The starting design was a 93-residue helical minibinder against a DUF924 domain-containing protein from Enterobacteriaceae.

Target sequence: MDYREILHFWFSELKPGQWFRQSNRTDTRIRTRFFDVWQAATRGELAGWRGNISGRLAEILVLDQFSRNLWRRDARAFTQDGMALVLAQEALRQPDFGALGRVRRNFILMPFMHAESAVIQAQALRLFDIPGNEQTLRTARQHHFLIAQFGRYPHRNAVLGRDSTPGELDFMARESFAFMKRPSG

Starting binder: MKLDPNKVYTDEERIEFLKEMVKEYGFDDESFEKLKKILENDDDVDELLKELTERELALYIHFLYLLNPDPIYPFYVANKFFGDRADDPFFKR

This is the structural model for those sequences.
């Protein structure tokens, strides 16, 4: 599989509103076309893609994003996050990292935002803080807030078989409630 | 309404859950039809979201939190449509 097929699918076939949305149709498209590529990526078999920054981005997308599309409400959505993060750290060291436009840069660095680590989250805030990136930086701050408060993402607890603390349960019960607690009807 | 944290729901099941939430929070059939259209349409989602009232959008964000163990998409929606108000601590209340 040519890594250019991954990039074409993600950046040309999908619209931005589809990237993070839970959609059974999109998930089926990924499973049908790219499940074998995902398996190869989890085994480290795509090292040949690391010859340039675009190939590195494609490998990271498969590990970080396709895992989430393939494994909804399943621990396997997160199993490859460590490998994706290490690959993103190595991508940052590449001479051609700076060739990425803002949107592609956001995706190659997304594993930093997904890390349940205060150290990595501090790095994510700096990495996403660039001109024109205000919406993504706001998202990174929201992720950082959760890790600063809880050391982890409380919404993952059930899927990962982790017992939530009383503080995490209280937080999850109050989400979005400013608009929903007493609907005016 | 109880969600199984490990179940992937069909589109039909998601629509039925949405219908229950619309009733529970006192929204009308017009709101339900707008939100149902959003669930059924992958290509024009962001344009359809622009047609929601703030109350309908907040219901949709809450719906997304209940169905997604990863907050990235509800954060995306909140940031895109509420802007600076998305830094409001409503996500931590």
């Amino acid at each position: 599989m040519d890594y250019r097929e991954i990039l074409h699918f993600w950046f040309s076939e999908l619209k931005p509103g589809q990237w993070f949305r839970q959609s059974n149709r999109t998930d089926t498209r990924i499973r049908t076309r790219f499940f074998d590529v995902w398996q190869a990526a989890t085994r480290g078999e795509l090292a040949g893609w690391r010859g340039n920054i675009s190939g590195r981005l494609a490998e990271i997308l498969v590990l970080d994003q396709f895992s989430r599309n393939l494994w909804r409400r399943d621990a396997r959505a997160f199993t490859q996050d460590g490998m994706a993060l290490v690959l993103a750290q190595e991508a940052l060291r590449q001479p051609d990292f700076g060739a990425l436009g803002r949107v592609r840069r956001n995706f190659i660095l997304m594993p930093f935002m997904h890390a349940e680590s205060a150290v990595i989250q501090a790095q994510a805030l700096r990495l996403f803080d660039i001109p024109g990136n205000e919406q993504t930086l706001r998202t990174a701050r929201q992720h950082h807030f959760l890790i600063a408060q809880f050391g982890r993402y409380p919404h993952r607890n059930a899927v990962l078989g982790r017992d939530s603390t009383p503080g995490e349960l209280d937080f999850m019960a109050r989400e979005s409630f400013a608009f929903m607690k007493r609907p005016s009807g | 309404m109880k969600l199984d944290p490990n179940k992937v729901y069909t589109d039909e099941e998601r629509i039925e859950f949405l219908k229950e939430m619309v009733k529970e929070y006192g929204f009308d059939d017009e709101s339900f039809e707008k939100l149902k259209k959003i669930l059924e349409n992958d290509d024009d989602v962001d344009e359809l979201l622009k047609e929601l009232t703030e109350r309908e959008l907040a219901l949709y964000i809450h719906f997304l939190y209940l169905l997604n163990p990863d907050p990235i998409y509800p954060f995306y929606v909140a940031n895109k449509f509420f802007g600076d108000r998305a830094d409001d601590p409503f996500f931590k209340r």

The binder's N-terminal loop lay beside target R73, its fourth helix rested on target F177, F179 and M180, and its fifth helix covered target F20 and H143. Acidic binder residues paired with target K15, R21, R68 and R138. All structures and binding outcomes here were computed, and none was measured. Each mutant was built on the best design so far, called the reference.

## Mutant 1: Y73G/N79A

Binder Y73 lay against target F20 and R21, while binder N79 touched target R138 and hydrogen-bonded to T139 and Q142. Shrinking both was predicted to be harmless, and the reference stayed. The small replacements only grazed the target, though binder K80 gained contact with target Q135. Neither original side chain seemed essential.

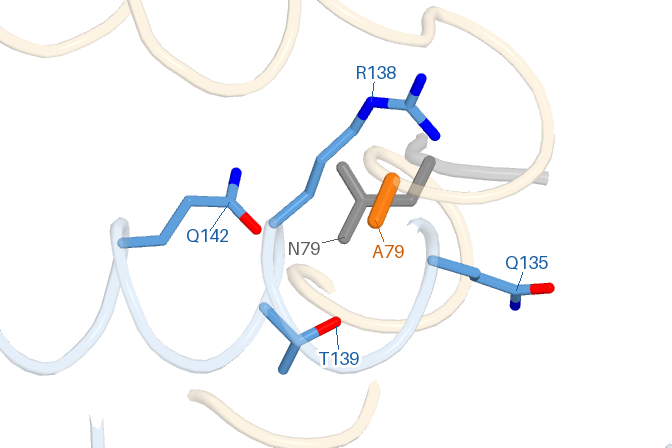
N79A near target Q135, R138, T139 and Q142, with the old side chain gray, the new one orange and target residues blue. These views use one predicted model apiece and draw its polar contacts as dashes; the text follows the consensus of the predictions, so the two can differ.

## Mutant 2: L59F/Y73K

Binder L59 rested on target M180, and binder Y73 on target F20 and R21. Computed binding dropped sharply, and the binder could not be placed reliably. Phenylalanine may have crowded the methionine, or lysine may have been repelled by the arginine, but the two effects could not be separated.

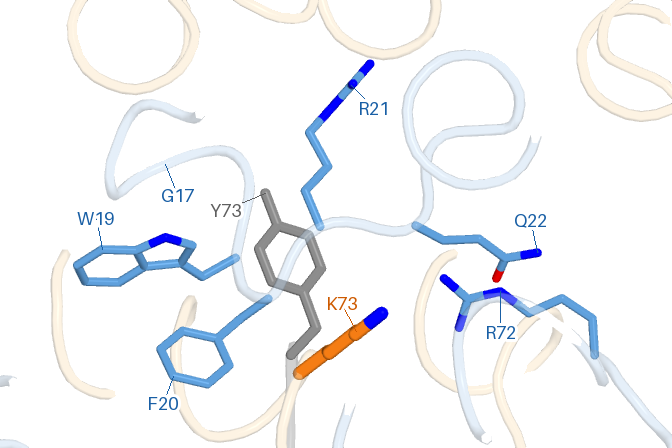
Y73K among target G17, W19, F20, R21, Q22 and R72.

## Mutant 3: H62I

Binder H62 sat against target F177 and M180. This mutant ranked lower. Isoleucine kept target M180 but traded F177 for S176 and F179, suggesting that its branched shape suited this patch less well than the flat ring, despite being more hydrophobic.

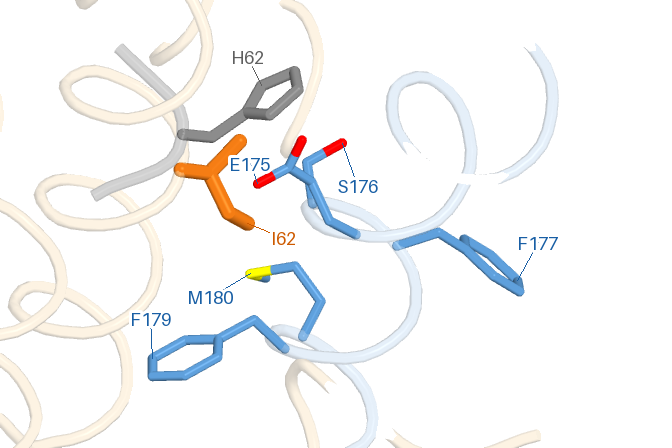
H62I beside target S176, F177, F179 and M180.

## Mutant 4: F91Q

Binder F91 only brushed target Q142. Its replacement left computed binding about level. Glutamine skimmed target R138, and a few contacts shifted elsewhere, including binder F90 reaching target F145. The original ring probably contributed little in this pose.

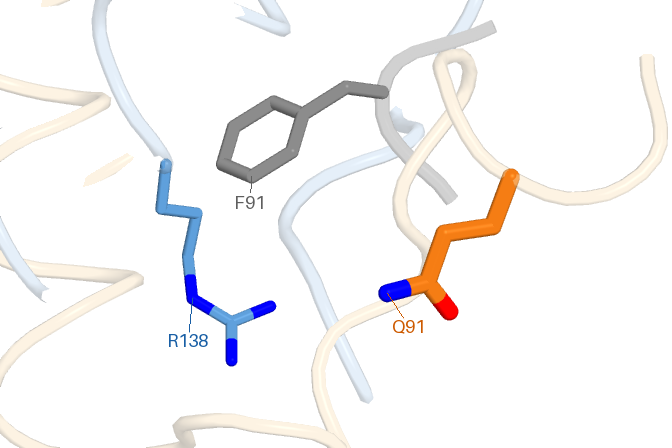
F91Q near target R138, with the old binder overlaid on the new pose.

## Mutant 5: V8A/K80R

Binder V8 leaned on target R72, and binder K80 just reached target Q135. The pair ranked alongside the reference. Both replacements made only glancing contact, and the binder lost hydrogen bonds to target Q22 and N24 while gaining one to Q135. Those changes may have roughly balanced.

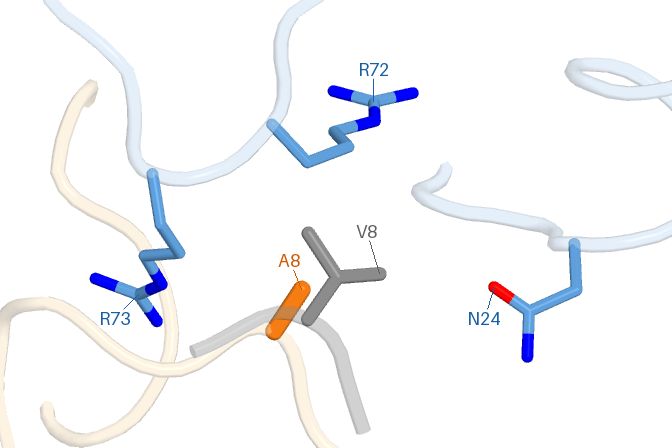
V8A beside target N24, R72 and R73.

## Mutant 6: I61S/L67R

Binder I61 had no consistent target contact, while the backbone of binder L67 hydrogen-bonded to target R73. The result was a poorer predicted binder. That bond disappeared, as did contacts from binder P5 and V8, and binder R14 came close to target R73. Added positive charge may have been unwelcome there, or serine may have weakened the binder's internal packing.

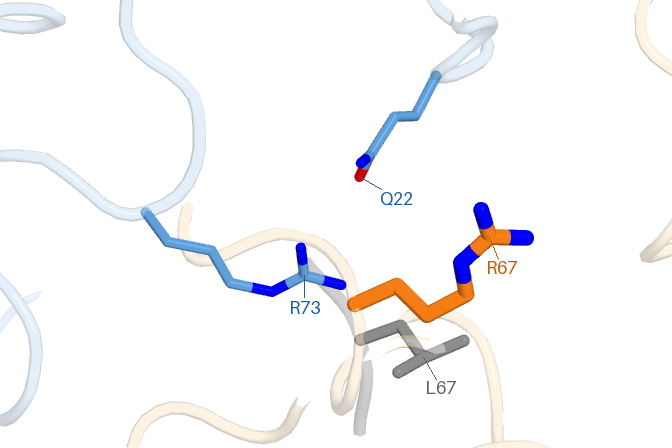
L67R near target Q22 and R73.

## Mutant 7: P5A/R14K

Binder P5 touched target A158 and made a backbone hydrogen bond to target R73; binder R14 bonded to the backbone of target Q22. Computed binding hardly moved. Alanine kept the backbone bond, whereas lysine lost the bond to Q22. New backbone bonds from binder N41 and Y76 may have compensated.

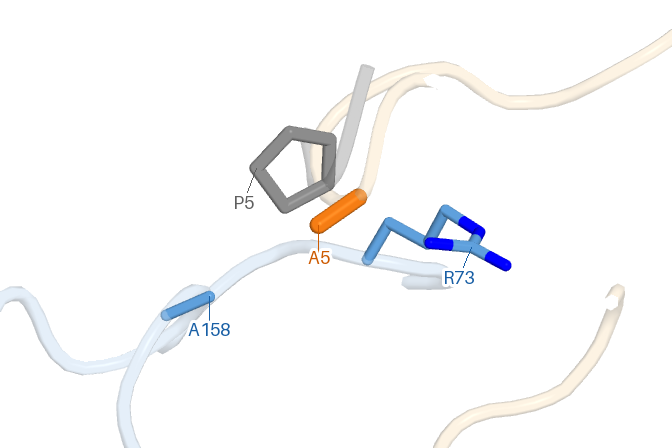
P5A beside target R73 and A158.

## Mutant 8: F27Q/L66M

Binder F27 grazed target M180, and binder L66 hydrogen-bonded through its backbone to target R73. These substitutions were predicted to be harmless. Neither new residue held a consistent target contact, so the original interactions appeared dispensable.

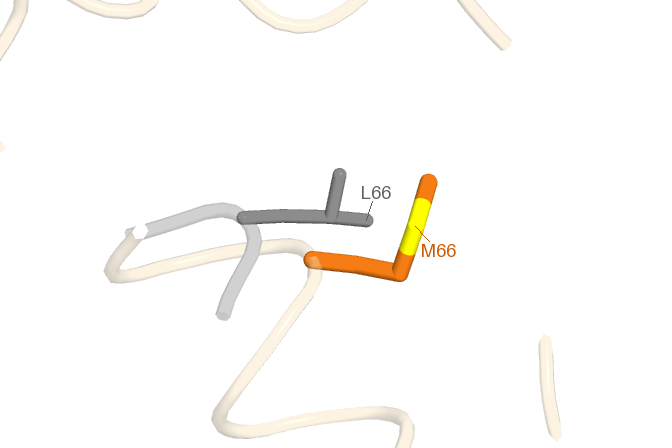
L66M, with no target residue near enough to draw.

## Mutant 9: I38W

Binder I38 made a backbone hydrogen bond to target R21. With tryptophan, the design was expected to be a weaker binder. The bond survived, but binder D44 lost its salt bridge to target K15, and binder H62 left target F177. The bulky ring may have disturbed how the binder's helices fitted together.

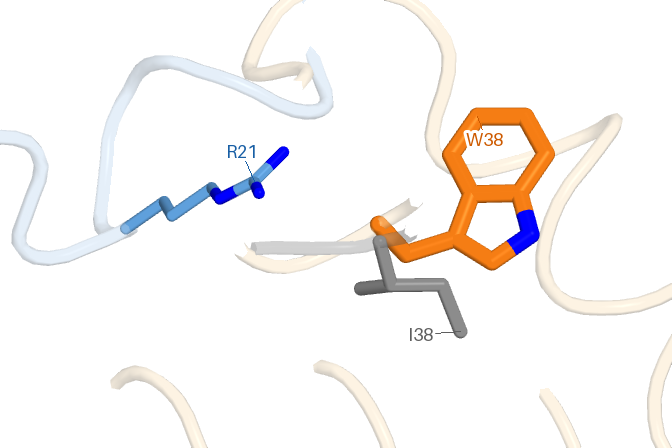
I38W next to target R21.

## Mutant 10: N6Q

Binder N6 lightly touched target R73, A158 and V159. The ranking was essentially unchanged, leaving the starting design as the reference. The longer amide hydrogen-bonded to the backbone of target A158, perhaps gaining little over bonding to water.

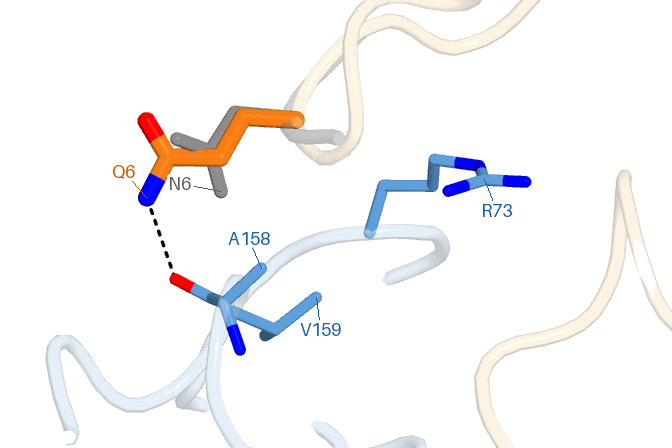
N6Q near target R73, A158 and V159.

## Mutant 11: P5Y/H62T

Binder P5 contacted target R73 and A158, and binder H62 lay on target F177 and M180. Computed binding went up, and this mutant became the reference.

Tyrosine settled against target L169 and M172 and hydrogen-bonded to the latter's backbone, while threonine only skimmed the histidine's former partners. Binder N6 gained a bond to target S164, and binder Y9 and D11 lost theirs to target N24. A ring that could both cover hydrophobic side chains and offer a hydroxyl was a plausible explanation, but the smaller threonine may also have let the binder reseat. Neither substitution was tested alone.

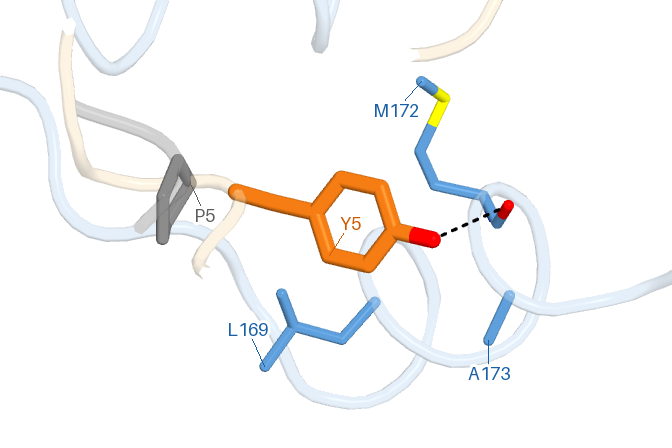
P5Y beside target L169, M172 and A173, with the old binder overlaid on the new pose.

## Mutant 12: N6D/Y73W

In the new reference, binder N6 hydrogen-bonded to target S164, and binder Y73 still covered target F20 and R21. The pair was predicted to be very harmful. Aspartate kept bonding to target S164 but sat close to the negative D163. Tryptophan retained the tyrosine's partners, although binder D43 and D44 lost contact with target Q18. Charge repulsion, extra bulk or both could have been responsible.

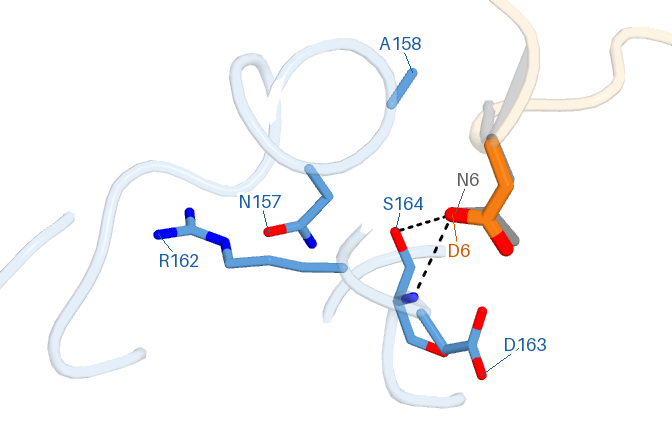
N6D among target N157, A158, R162, D163 and S164.

## Mutant 13: R55L

Binder R55 made only marginal contact with target M180. The mutant ranked about the same and was not carried forward. Leucine reached target P183, but this hydrophobic contact was apparently too minor to matter.

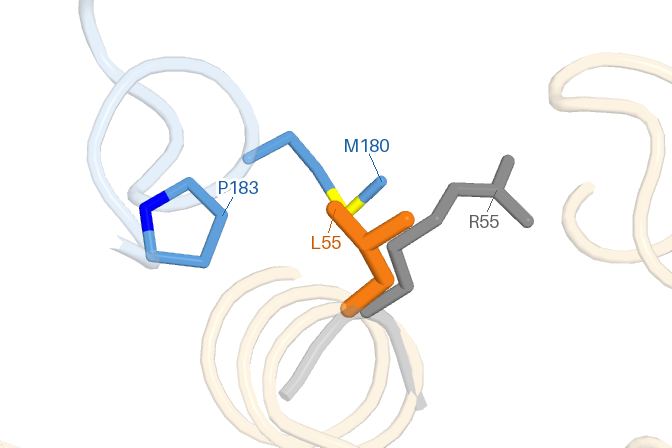
R55L near target M180 and P183.

## Mutant 14: L66V/F75E

Binder L66 brushed target M172, while binder F75 nestled against target Q142, H143 and L146. Computed binding held roughly steady, and the reference stayed. Valine met target F177, and glutamate ended up near the like-charged target E175. The binder shifted, losing the packing of its Y5 but recovering earlier contacts with target R72 and N24. That alternative seating may have offset the loss of the phenylalanine.

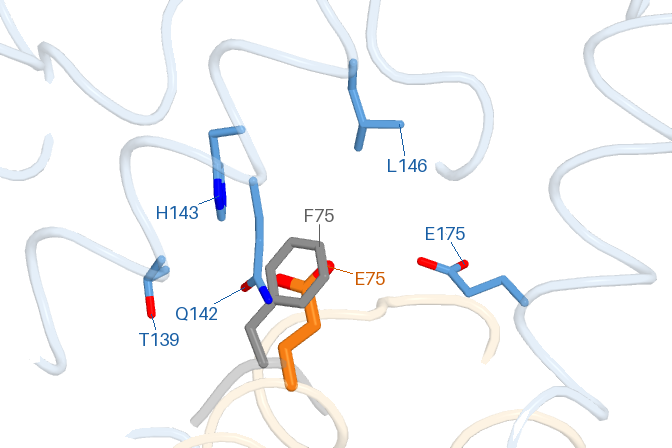
F75E with target T139, Q142, H143, L146 and E175.

## Mutant 15: V8D

In the reference, binder V8 was tucked against target R73, A158 and V159. Computed binding went down. Aspartate still touched target R73 and hydrogen-bonded to Q22, but left the two hydrophobic residues. Binder Y5 also lost target L169, and binder N6 lost target S164. A charge here probably drew the loop away from its nonpolar seat, and salt bridges gained elsewhere did not make up for it.

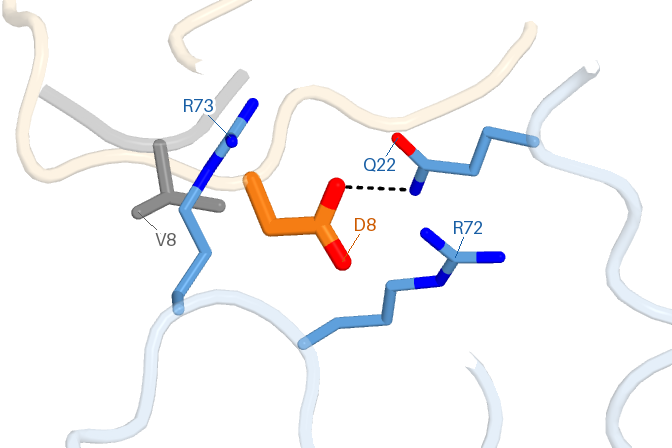
V8D near target Q22, R72 and R73, with the old binder overlaid on the new pose.

## Mutant 16: P89F

Binder P89, in the sixth helix, rested on target F177. The substitution was predicted to be helpful and was kept. Phenylalanine lay against target F179 and made a backbone hydrogen bond to target S176. Binder G26 and R55 gained hydrogen bonds near the target's C-terminus, although R55 also approached the positive target R182. Aromatic packing and release from proline's backbone constraints may both have contributed.

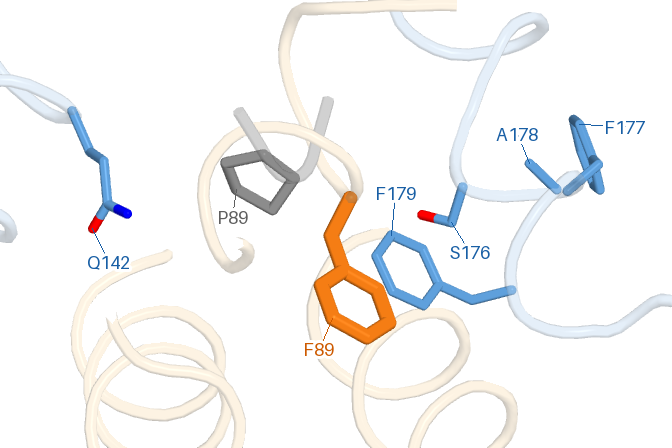
P89F beside target S176, F177, A178 and F179.

## What the predictions favored

The best design was P5Y/H62T/P89F, which ranked far above the start and had a confidently predicted interface.

Final binder: MKLDYNKVYTDEERIEFLKEMVKEYGFDDESFEKLKKILENDDDVDELLKELTERELALYITFLYLLNPDPIYPFYVANKFFGDRADDFFFKR

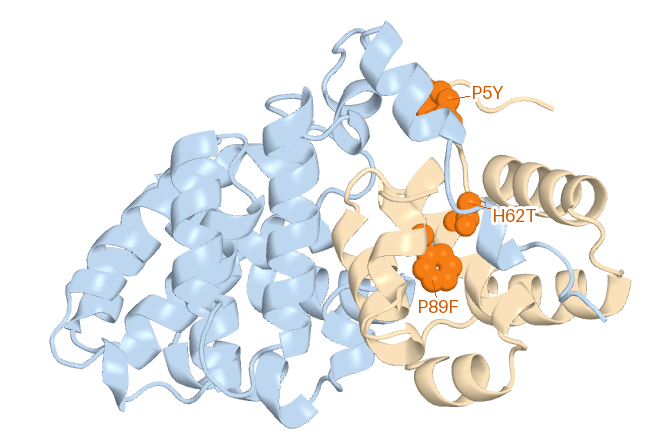
The final complex, with the target pale blue, the binder pale orange and side chains that differ from the start as orange spheres.

The predictions favored aromatic side chains on the target's hydrophobic C-terminal region: phenylalanine at binder position 89 against target F179, and tyrosine at binder position 5, together with threonine at 62, with the tyrosine against target L169 and M172. Nonpolar valine at binder position 8 suited target A158 and V159.

The rest of the modelled interface included binder Y25 and L59 on target M180, binder I72, Y73 and Y76 around target F20, and salt bridges from binder D70 and D84 to target R68 and R138. Most of these were never varied, and contact did not always mean necessity, since glycine was tolerated at binder position 73 alongside N79A.

The substitutions to avoid were V8D, I38W and H62I, each disfavored alone. I61S/L67R and especially L59F/Y73K and N6D/Y73W were disfavored as pairs. Each pair introduced a charge near a like-charged part of the target and changed a side chain's size elsewhere, so both features called for caution, although the F75E mutant suggested that a shifted pose could sometimes absorb a charge mismatch.